# An antibody Fv against a DUF2017 domain protein

A leucine sits between a tyrosine and a proline on a loop of the target, where both antibody chains reach it. The target is a DUF2017 domain-containing protein from Opitutae, and the rest of the site is mostly helical and rich in charged residues.

Target sequence: MREVALPLLDDVLRELSGQDSPDERRYLPPPDDPELRETWIENLREDHHSDLAASRRLVQDPSLGTDEPLSIEPEAAESALRGLTAARLRLRELHLVDMTDSSLEEGDFEFEKLNSREQQGYLAYALAAALQENLVLLLGP

Starting Fv: VH: EVQLVESGGGLVQPGGSLRLSCAASGFHILLDQMHWVRQAPGKGLEWVAVIDALYNSTAYADSVKGRFTISADTSKNTAYLQMNSLRAEDTAVYYCARNSADILRTLDYWGQGTLVTVSS VL: DIQMTQSPSSLSASVGDRVTITCRASQDIYKLLAWYQQKPGKAPKLLIYSASKLQSGVPSRFSGSGSGTDFTLTISSLQPEDFATYYCQQSDDYPLTFGQGTKVEIK

The predicted pose of the binder on its target:
């Protein structure tokens, strides 16, 4: 499972990192003030790149797949959470286009009936979600 | 099982303040967007506010900008709506609702609502 | 702001009837439209998102179609539990906006 899911997830993160800007439709609206809008856009681009870098460092961490606890700073964990969200959404576009969000969240589908592309995409999606769950627990109260 | 439970509604005079709470379970509000939507008696649905705690960003309907503040305490898995300078037209049932980060701006789970009455 | 106009504002139908509710957006919203059901005294419930995708646990008699500005919710065979008010909501841009609602009454 990890032999297919982890490389695919890293490939998606690499593809996203090559883009100059994120999909703005995923974010809350920019400020109406033109000066604040320009600052908002620049911050969005900087956050996009740093978030994906944090996610790739996590995915490439050799402790994944071992019993060793994951060690990560809180700010880096938040950045990785954002990058993993972007990766989950991209996987949905590329590999899971015919599946509903509720079926993915609730597991209301038959994995064996998915084609190979969908099976690999789902495993990478599930891995990203599992990493996010672990990061949320680490951030705790 | 995703659940949202609103609290904090009640009767308040015009110009007063009230804070609503939305306790979430079955998911982490850090990973999803949390919304407030209101419904005046006998009327339709009006979107009020959204918070994305992971991106530390918010947005508001024009009718409430400057008076209402949405916030989140991720350690309590709870969203809040601070309502100041209340007016009679703010009288409504206030729902909190979740938007999964996986879908665009769609409210897949709703609480049962809490009534706010603004009356002199 | 994107205005959403529903039609009709109310209708009466018999159990087993095919019911169609329409929703028009003031601008092209592609397929970014959701449908909600609200029963008296209850919170809204998501039925359909992205114009045509059925939320988990929603009966298959509910379906959605449309793209651009014109959208339709269809109930293929109306059941007694479908007595409710139905709202469309555009999910294309903030502020999120709802149609005024369509009340479905059972004869």
């Amino acid at each position: 499972m990890r032999e297919v899911a982890l490389p695919l997830l890293d490939d998606v993160l690499r593809e996203l990192s090559g883009q100059d800007s994120p999909d703005e439709r995923r974010y809350l609206p920019p400020p109406d003030d033109p000066e604040l809008r320009e600052t908002w856009i620049e911050n969005l681009r900087e956050d996009h790149h740093s978030d994906l870098a944090a996610s790739r460092r996590l995915v490439q961490d050799p402790s994944l797949g071992t019993d060793e606890p994951l060690s990560i700073e809180p700010e880096a964990a938040e950045s990785a959470l954002r990058g993993l969200t972007a990766a989950r959404l991209r996987l949905r576009e590329l590999h899971l286009v015919d599946m509903t969000d509720s079926s993915l969240e609730e597991g209301d589908f038959e994995f064996e009936k998915l084609n190979s592309r969908e099976q690999q995409g789902y495993l990478a999606y599930a891995l990203a979600a599992a990493l996010q769950e672990n990061l949320v627990l680490l951030l705790g109260p | 099982e995703v659940q949202l439970v609103e609290s904090g509604g009640g009767l308040v005079q015009p110009g007063g303040s009230l804070r609503l709470s939305c306790a979430a379970s079955g998911f982490h509000i850090l990973l999803d967007q949390m919304h407030w939507v209101r419904q005046a008696p006998g009327k339709g649905l009006e979107w009020v506010a959204v918070i994305d705690a992971l991106y530390n960003s918010t947005a508001y309907a024009d009718s409430v900008k400057g008076r209402f503040t949405i916030s989140a305490d991720t350690s309590k898995n709870t969203a809040y709506l601070q309502m100041n300078s209340l007016r009679a037209e703010d009288t409504a049932v206030y729902y909190c609702a979740r938007n999964s980060a996986d879908i665009l701006r769609t409210l897949d789970y709703w609480g049962q609502g809490t009534l706010v009455t603004v009356s002199s | 702001d994107i205005q959403m106009t529903q039609s009709p504002s109310s209708l009466s139908a018999s159990v087993g009837d095919r019911v169609t509710i329409t929703c028009r957006a003031s601008q092209d919203i592609y397929k970014l439209l959701a449908w909600y059901q609200q029963k008296p005294g209850k919170a809204p419930k998501l039925l359909i998102y992205s114009a045509s995708k059925l939320q988990s646990g929603v009966p298959s008699r509910f379906s959605g179609s449309g793209s651009g500005t014109d959208f339709t919710l269809t109930i293929s065979s109306l059941q007694p539990e479908d007595f409710a008010t139905y709202y469309c909501q555009q999910s294309d841009d903030y502020p999120l906006t709802f149609g005024q609602g369509t009340k479905v009454e059972i004869k």

Every structure and outcome here comes from a computer prediction, with nothing measured at the bench. HC and LC mark the binder's heavy and light chains, each numbered sequentially. Each round is compared with the reference, the best design so far.

## CDR-H3, CDR-H2 and the charged helices

Round 1 makes HC Asp108Asn, at a CDR-H3 aspartate with no lasting target contact. Swapped into the reference, the edit does not alter predicted binding and is set aside. The asparagine only grazes target Asp101, so the charge here probably matters little.

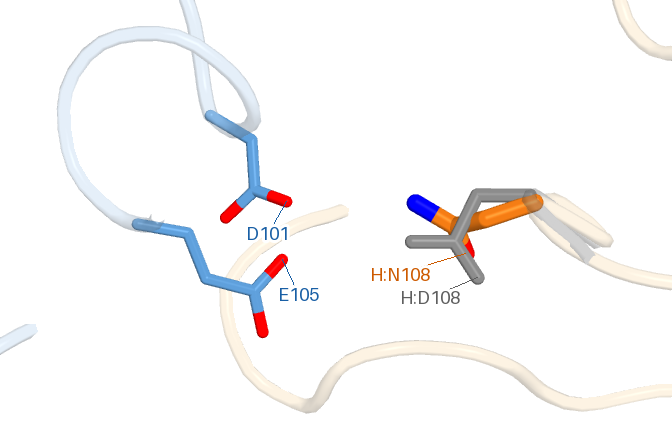
HC Asp108Asn near target Asp101 and Glu105, with the old side chain gray, the new one orange and target residues blue. Here and below, any dashes link polar atoms that lie close in one sampled model; the discussion ignores those that don't recur across predictions.

Round 2 makes HC Asn56His in CDR-H2, where the asparagine has no stable partner on the target. Were the binder to take it on, the predicted result would be better binding, so it becomes the reference. The histidine hydrogen-bonds to target Glu78, and HC Leu54 now leans against the same glutamate. The ring plausibly spans a gap that the shorter amide cannot.

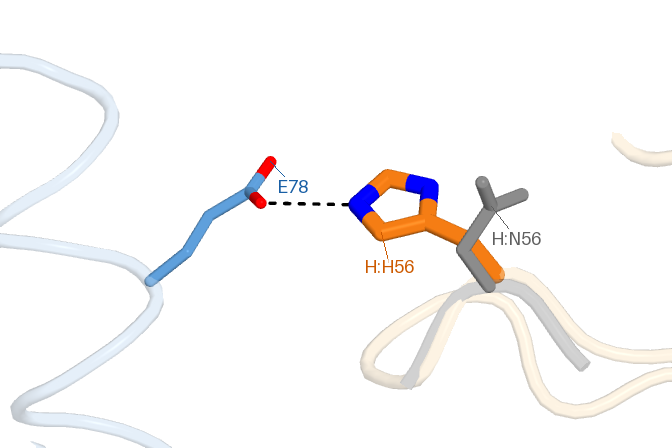
HC Asn56His with target Glu78.

Round 3 combines HC Asp102Trp/Leu104Gly with LC Ser56Asn. In the reference, HC Asp102 forms salt bridges with target Arg88 and Arg92, hydrogen-bonds to Tyr125 and touches Leu89. HC Leu104 rests against target Arg26, while LC Ser56 skims target Ser102 and Asp108. As long as these edits are included, the binder is expected to underperform the reference, and they are dropped.

The tryptophan spreads over target Thr85, Arg88, Leu89, Arg92 and Glu105, and the salt bridge from HC Arg98 to target Glu105 disappears. The glycine holds nothing, though LC Asn56 hydrogen-bonds to target Ser102 and Glu106. Lost charge pairing and a looser loop may outweigh the added contact, but no single edit can be blamed.

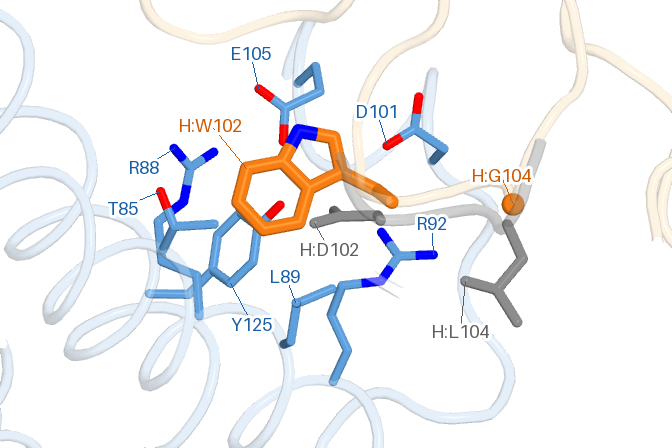
HC Asp102Trp/Leu104Gly with target Thr85, Arg88, Leu89, Arg92, Glu105 and Tyr125.

Round 4 pairs HC Tyr55Arg with LC Leu32Tyr in CDR-L1. The old tyrosine lies against target Tyr27 and Arg82, and the leucine just reaches target Arg25. The edited binder is predicted to bind more avidly than the reference, and both edits are kept. LC Tyr32 hydrogen-bonds to target Arg25. HC Arg55 retains the tyrosine's neighbours but sits near the like charge of target Arg26, and HC Leu30 leaves target Leu81. The new hydrogen bond may offset these costs, although the edits are not tested apart.

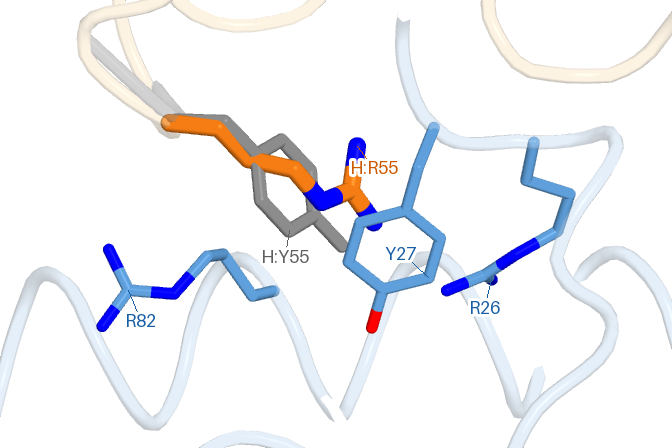
HC Tyr55Arg with target Arg26, Tyr27 and Arg82.

## CDR-H1 and the tip of CDR-H3

Round 5 makes HC His28Thr/Ala101Glu/Ile103Ser. The histidine hydrogen-bonds to target Glu133 and touches Val136, the alanine brushes target Thr85, and the isoleucine meets target Asp101. The model expects binding to hold, so the reference stays. HC Glu101 pairs with target Arg88 but approaches the like charge of target Asp101, while HC Asp102 lets go of target Arg88 and Tyr125. The threonine and serine make only glancing contacts. Gains and losses appear to cancel.

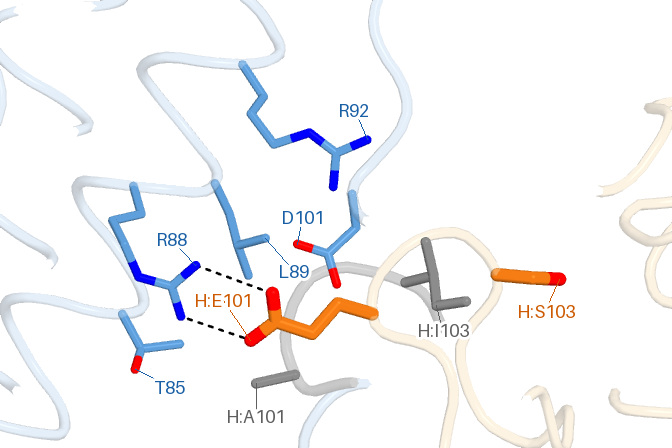
HC Ala101Glu/Ile103Ser with target Thr85, Arg88, Leu89, Arg92 and Asp101.

Round 6 makes HC His28Tyr/Ala101Glu/Asp102Ser. The histidine and alanine start as before, and the aspartate engages target Arg88, Arg92 and Tyr125. Swapped into the reference, the set boosts predicted binding and is carried forward.

HC Tyr28 keeps the hydrogen bond to target Glu133 and lays its ring across that residue and Val136. HC Glu101 takes over the salt bridge with target Arg88, HC Ser102 hydrogen-bonds to target Asp101, and HC Gln33 reaches the backbone of target Arg26. Unlike round 5, this set preserves the CDR-H1 contact and avoids adjacent acids in CDR-H3, and either difference could matter.

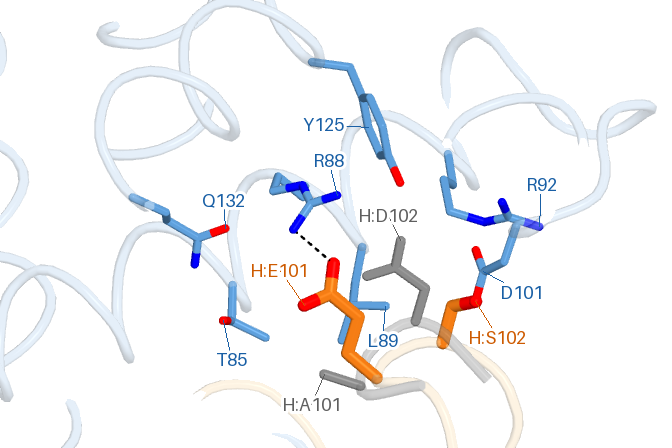
HC Ala101Glu/Asp102Ser with target Thr85, Arg88, Arg92, Asp101 and Tyr125.

Round 7 makes HC Ile103Lys, at an isoleucine that now lacks a consistent target contact. Were the binder to take it on, no change in binding would be expected, and it is not kept. The lysine forms a salt bridge with target Glu105, while HC Ser102 trades a hydrogen bond to target Asp101 for one to Glu105. This looks like a reshuffling of polar partners with little net gain.

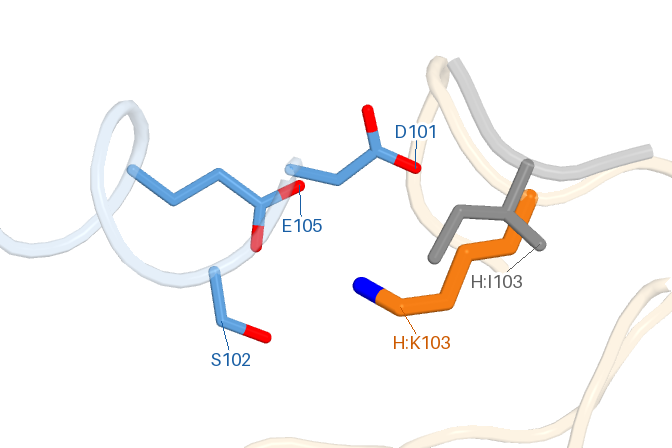
HC Ile103Lys with target Asp101, Ser102 and Glu105.

Round 8 makes HC Asp32Arg/Leu104Pro. The CDR-H1 aspartate sits close to another acid, target Glu105, and the leucine lies along target Arg25 and Arg26. With both edits included, the binder is predicted to outbind the reference, and replaces it.

HC Arg32 forms a salt bridge with target Glu105, and the proline stays against target Arg25. HC Ser102 gains a backbone hydrogen bond to target Arg26, while LC Tyr32 loses its hydrogen bond to target Arg25. Turning repulsion into attraction is a plausible explanation, but the proline may also help by stiffening the loop.

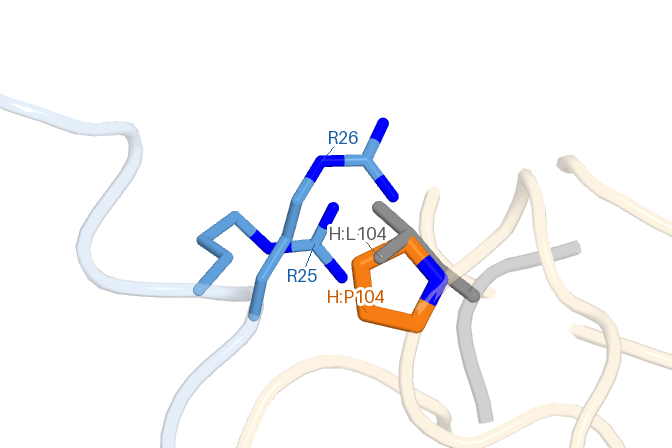
HC Leu104Pro with target Arg25 and Arg26.

## Along the central helix

Round 9 makes HC Leu54His. This CDR-H2 leucine nestles among target Glu78, Leu81 and Arg82, with a backbone hydrogen bond to the arginine. The edited binder is predicted to bind less avidly than the reference, so leucine stays. Histidine keeps its hold on target Arg82 but loses Glu78 and Leu81, and HC Leu31 slips off target Val136. A flat, polar ring probably fits this patch less well than a branched hydrocarbon.

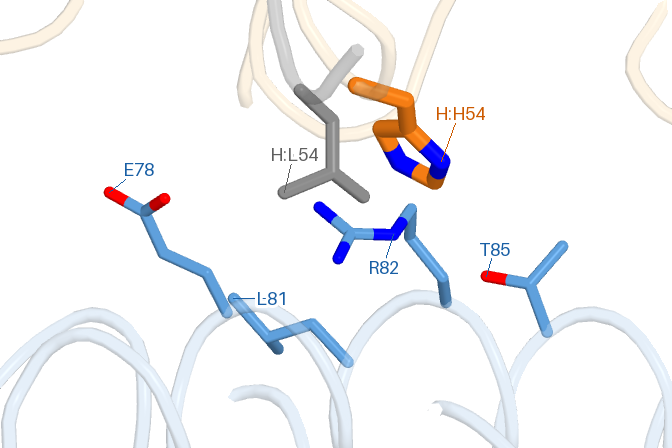
HC Leu54His with target Glu78, Leu81, Arg82 and Thr85.

Round 10 combines HC Ser102Val/Arg105Gly with LC Tyr32Ser. HC Ser102 hydrogen-bonds to target Asp101 and, through its backbone, to Arg26. HC Arg105 bonds to the backbone of target Arg25 despite their like charges, and LC Tyr32 leans on that same residue. The model expects binding to hold, and the set is left out.

Valine keeps the backbone bond and meets target Leu89 and Arg92, while the glycine and new serine lose touch with the target. HC Glu101 gains bonds to target Arg92 and Tyr125. Closer contact with the helices may compensate for releasing target Arg25.

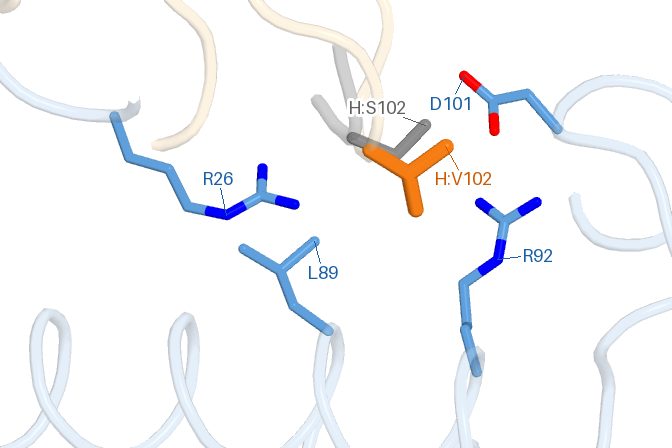
HC Ser102Val with target Arg26, Leu89, Arg92 and Asp101.

## The leucine loop and the rim

Round 11 makes LC Tyr32His/Tyr94Phe. The first tyrosine touches target Arg25, and the second, in CDR-L3, covers target Leu28 and Pro29. Swapped into the reference, the pair leaves predicted binding about the same and is not adopted. Histidine touches and hydrogen-bonds to target Arg25. Phenylalanine covers the same loop residues as before, suggesting that the ring suffices without its hydroxyl.

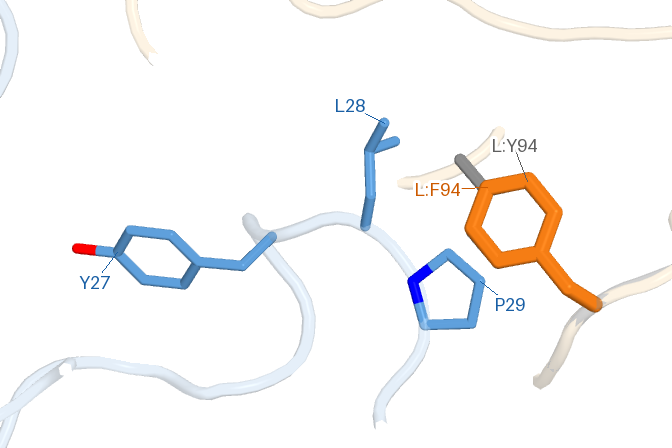
LC Tyr94Phe with target Tyr27, Leu28 and Pro29.

Round 12 makes HC Gly26Met, at a CDR-H1 glycine in faint contact with target Glu105. Were the binder to take it on, modelled binding would not change, so glycine stays. Methionine makes the same marginal contact, probably because the position lies too far out on the rim.

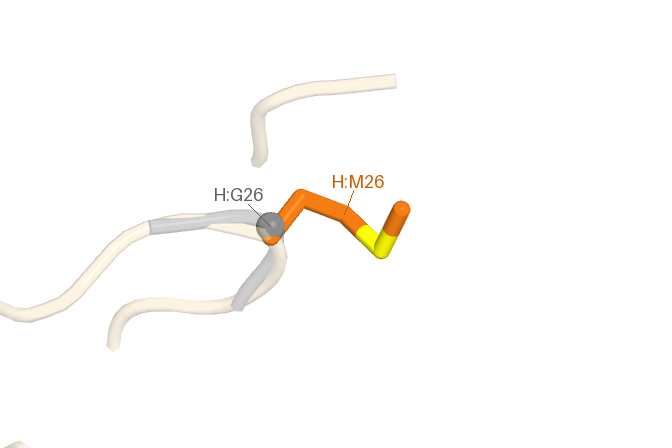
HC Gly26Met, with no target residue close enough to be drawn.

Round 13 makes HC Ala59Met in CDR-H2, where alanine touches target Pro29. With this edit included, the binder is expected to track the reference closely, and alanine is retained. Methionine reaches target Leu28 as well, and HC Arg55 pairs with target Asp47, but HC Ser102 loses its backbone bond to target Arg26. The loop seems to accommodate extra bulk without rewarding it.

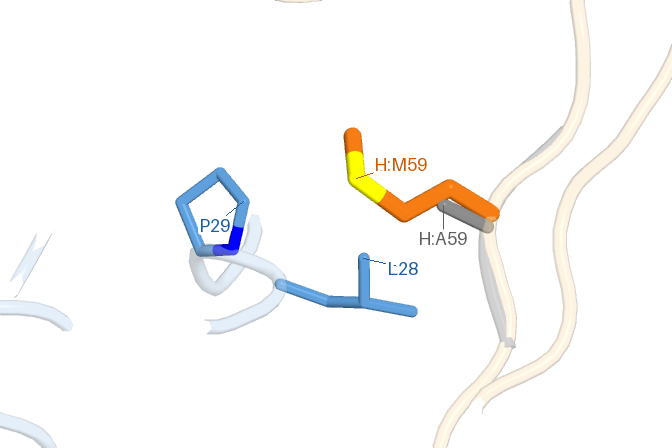
HC Ala59Met with target Leu28 and Pro29.

## CDR-H3 beside target Arg88

Round 14 makes HC Glu101Ala, restoring the starting residue. The glutamate forms a salt bridge with target Arg88, touches Leu89 and bonds through its backbone to Arg26. The edited binder is predicted to bind about as avidly as the reference, which keeps its glutamate. Alanine gives up those contacts and makes a backbone hydrogen bond to target Asp101. The salt bridge thus seems dispensable here, perhaps because burying the charges costs about as much as pairing them returns.

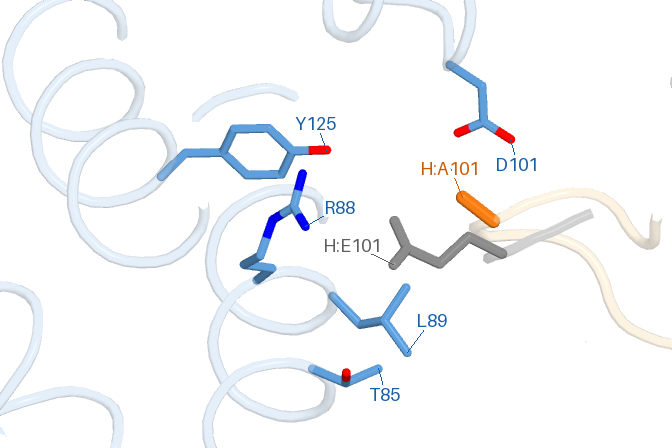
HC Glu101Ala with target Thr85, Arg88, Leu89, Asp101 and Tyr125.

## The whole interface

The best design is the reference from round 8, carrying HC His28Tyr/Asp32Arg/Tyr55Arg/Asn56His/Ala101Glu/Asp102Ser/Leu104Pro and LC Leu32Tyr. It is predicted to bind far better than the starting Fv, and its interface is modelled with confidence.

Final Fv: VH: EVQLVESGGGLVQPGGSLRLSCAASGFYILLRQMHWVRQAPGKGLEWVAVIDALRHSTAYADSVKGRFTISADTSKNTAYLQMNSLRAEDTAVYYCARNSESIPRTLDYWGQGTLVTVSS VL: DIQMTQSPSSLSASVGDRVTITCRASQDIYKYLAWYQQKPGKAPKLLIYSASKLQSGVPSRFSGSGSGTDFTLTISSLQPEDFATYYCQQSDDYPLTFGQGTKVEIK

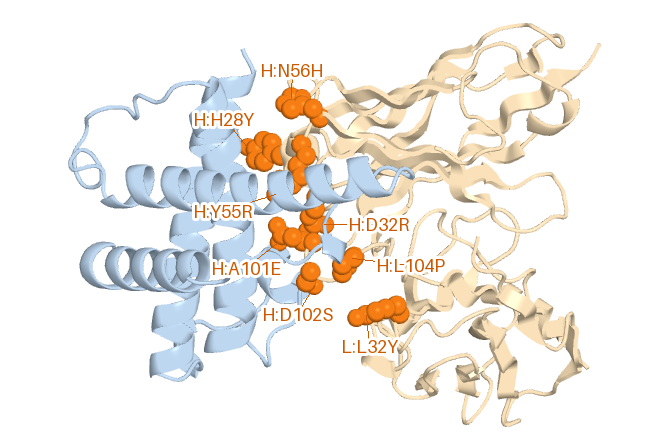
The final complex, with the target pale blue, the binder pale orange and side chains that differ from the start as orange spheres.

The predictions favor nonpolar contacts surrounded by matched polar partners. HC Leu54 and Leu31 cover target Leu81, and an aromatic ring at LC 94 covers target Leu28 and Pro29. Histidine at HC 56, facing target Glu78, is the only gain traced to a single edit. Other favored residues arrive in groups: tyrosine at HC 28 for target Glu133 and Val136, arginine at HC 32 joining HC Arg98 at target Glu105, a small residue at HC 102, and HC Pro104 and LC Tyr32 beside target Arg25.

The predictions argue against a polar ring at HC 54 and, less certainly, against an acid at HC 32 or a bulky HC 102 combined with glycine at HC 104. Larger side chains at HC 26 and 59, and salt bridges from HC 101 and 103, bring no clear predicted benefit of their own.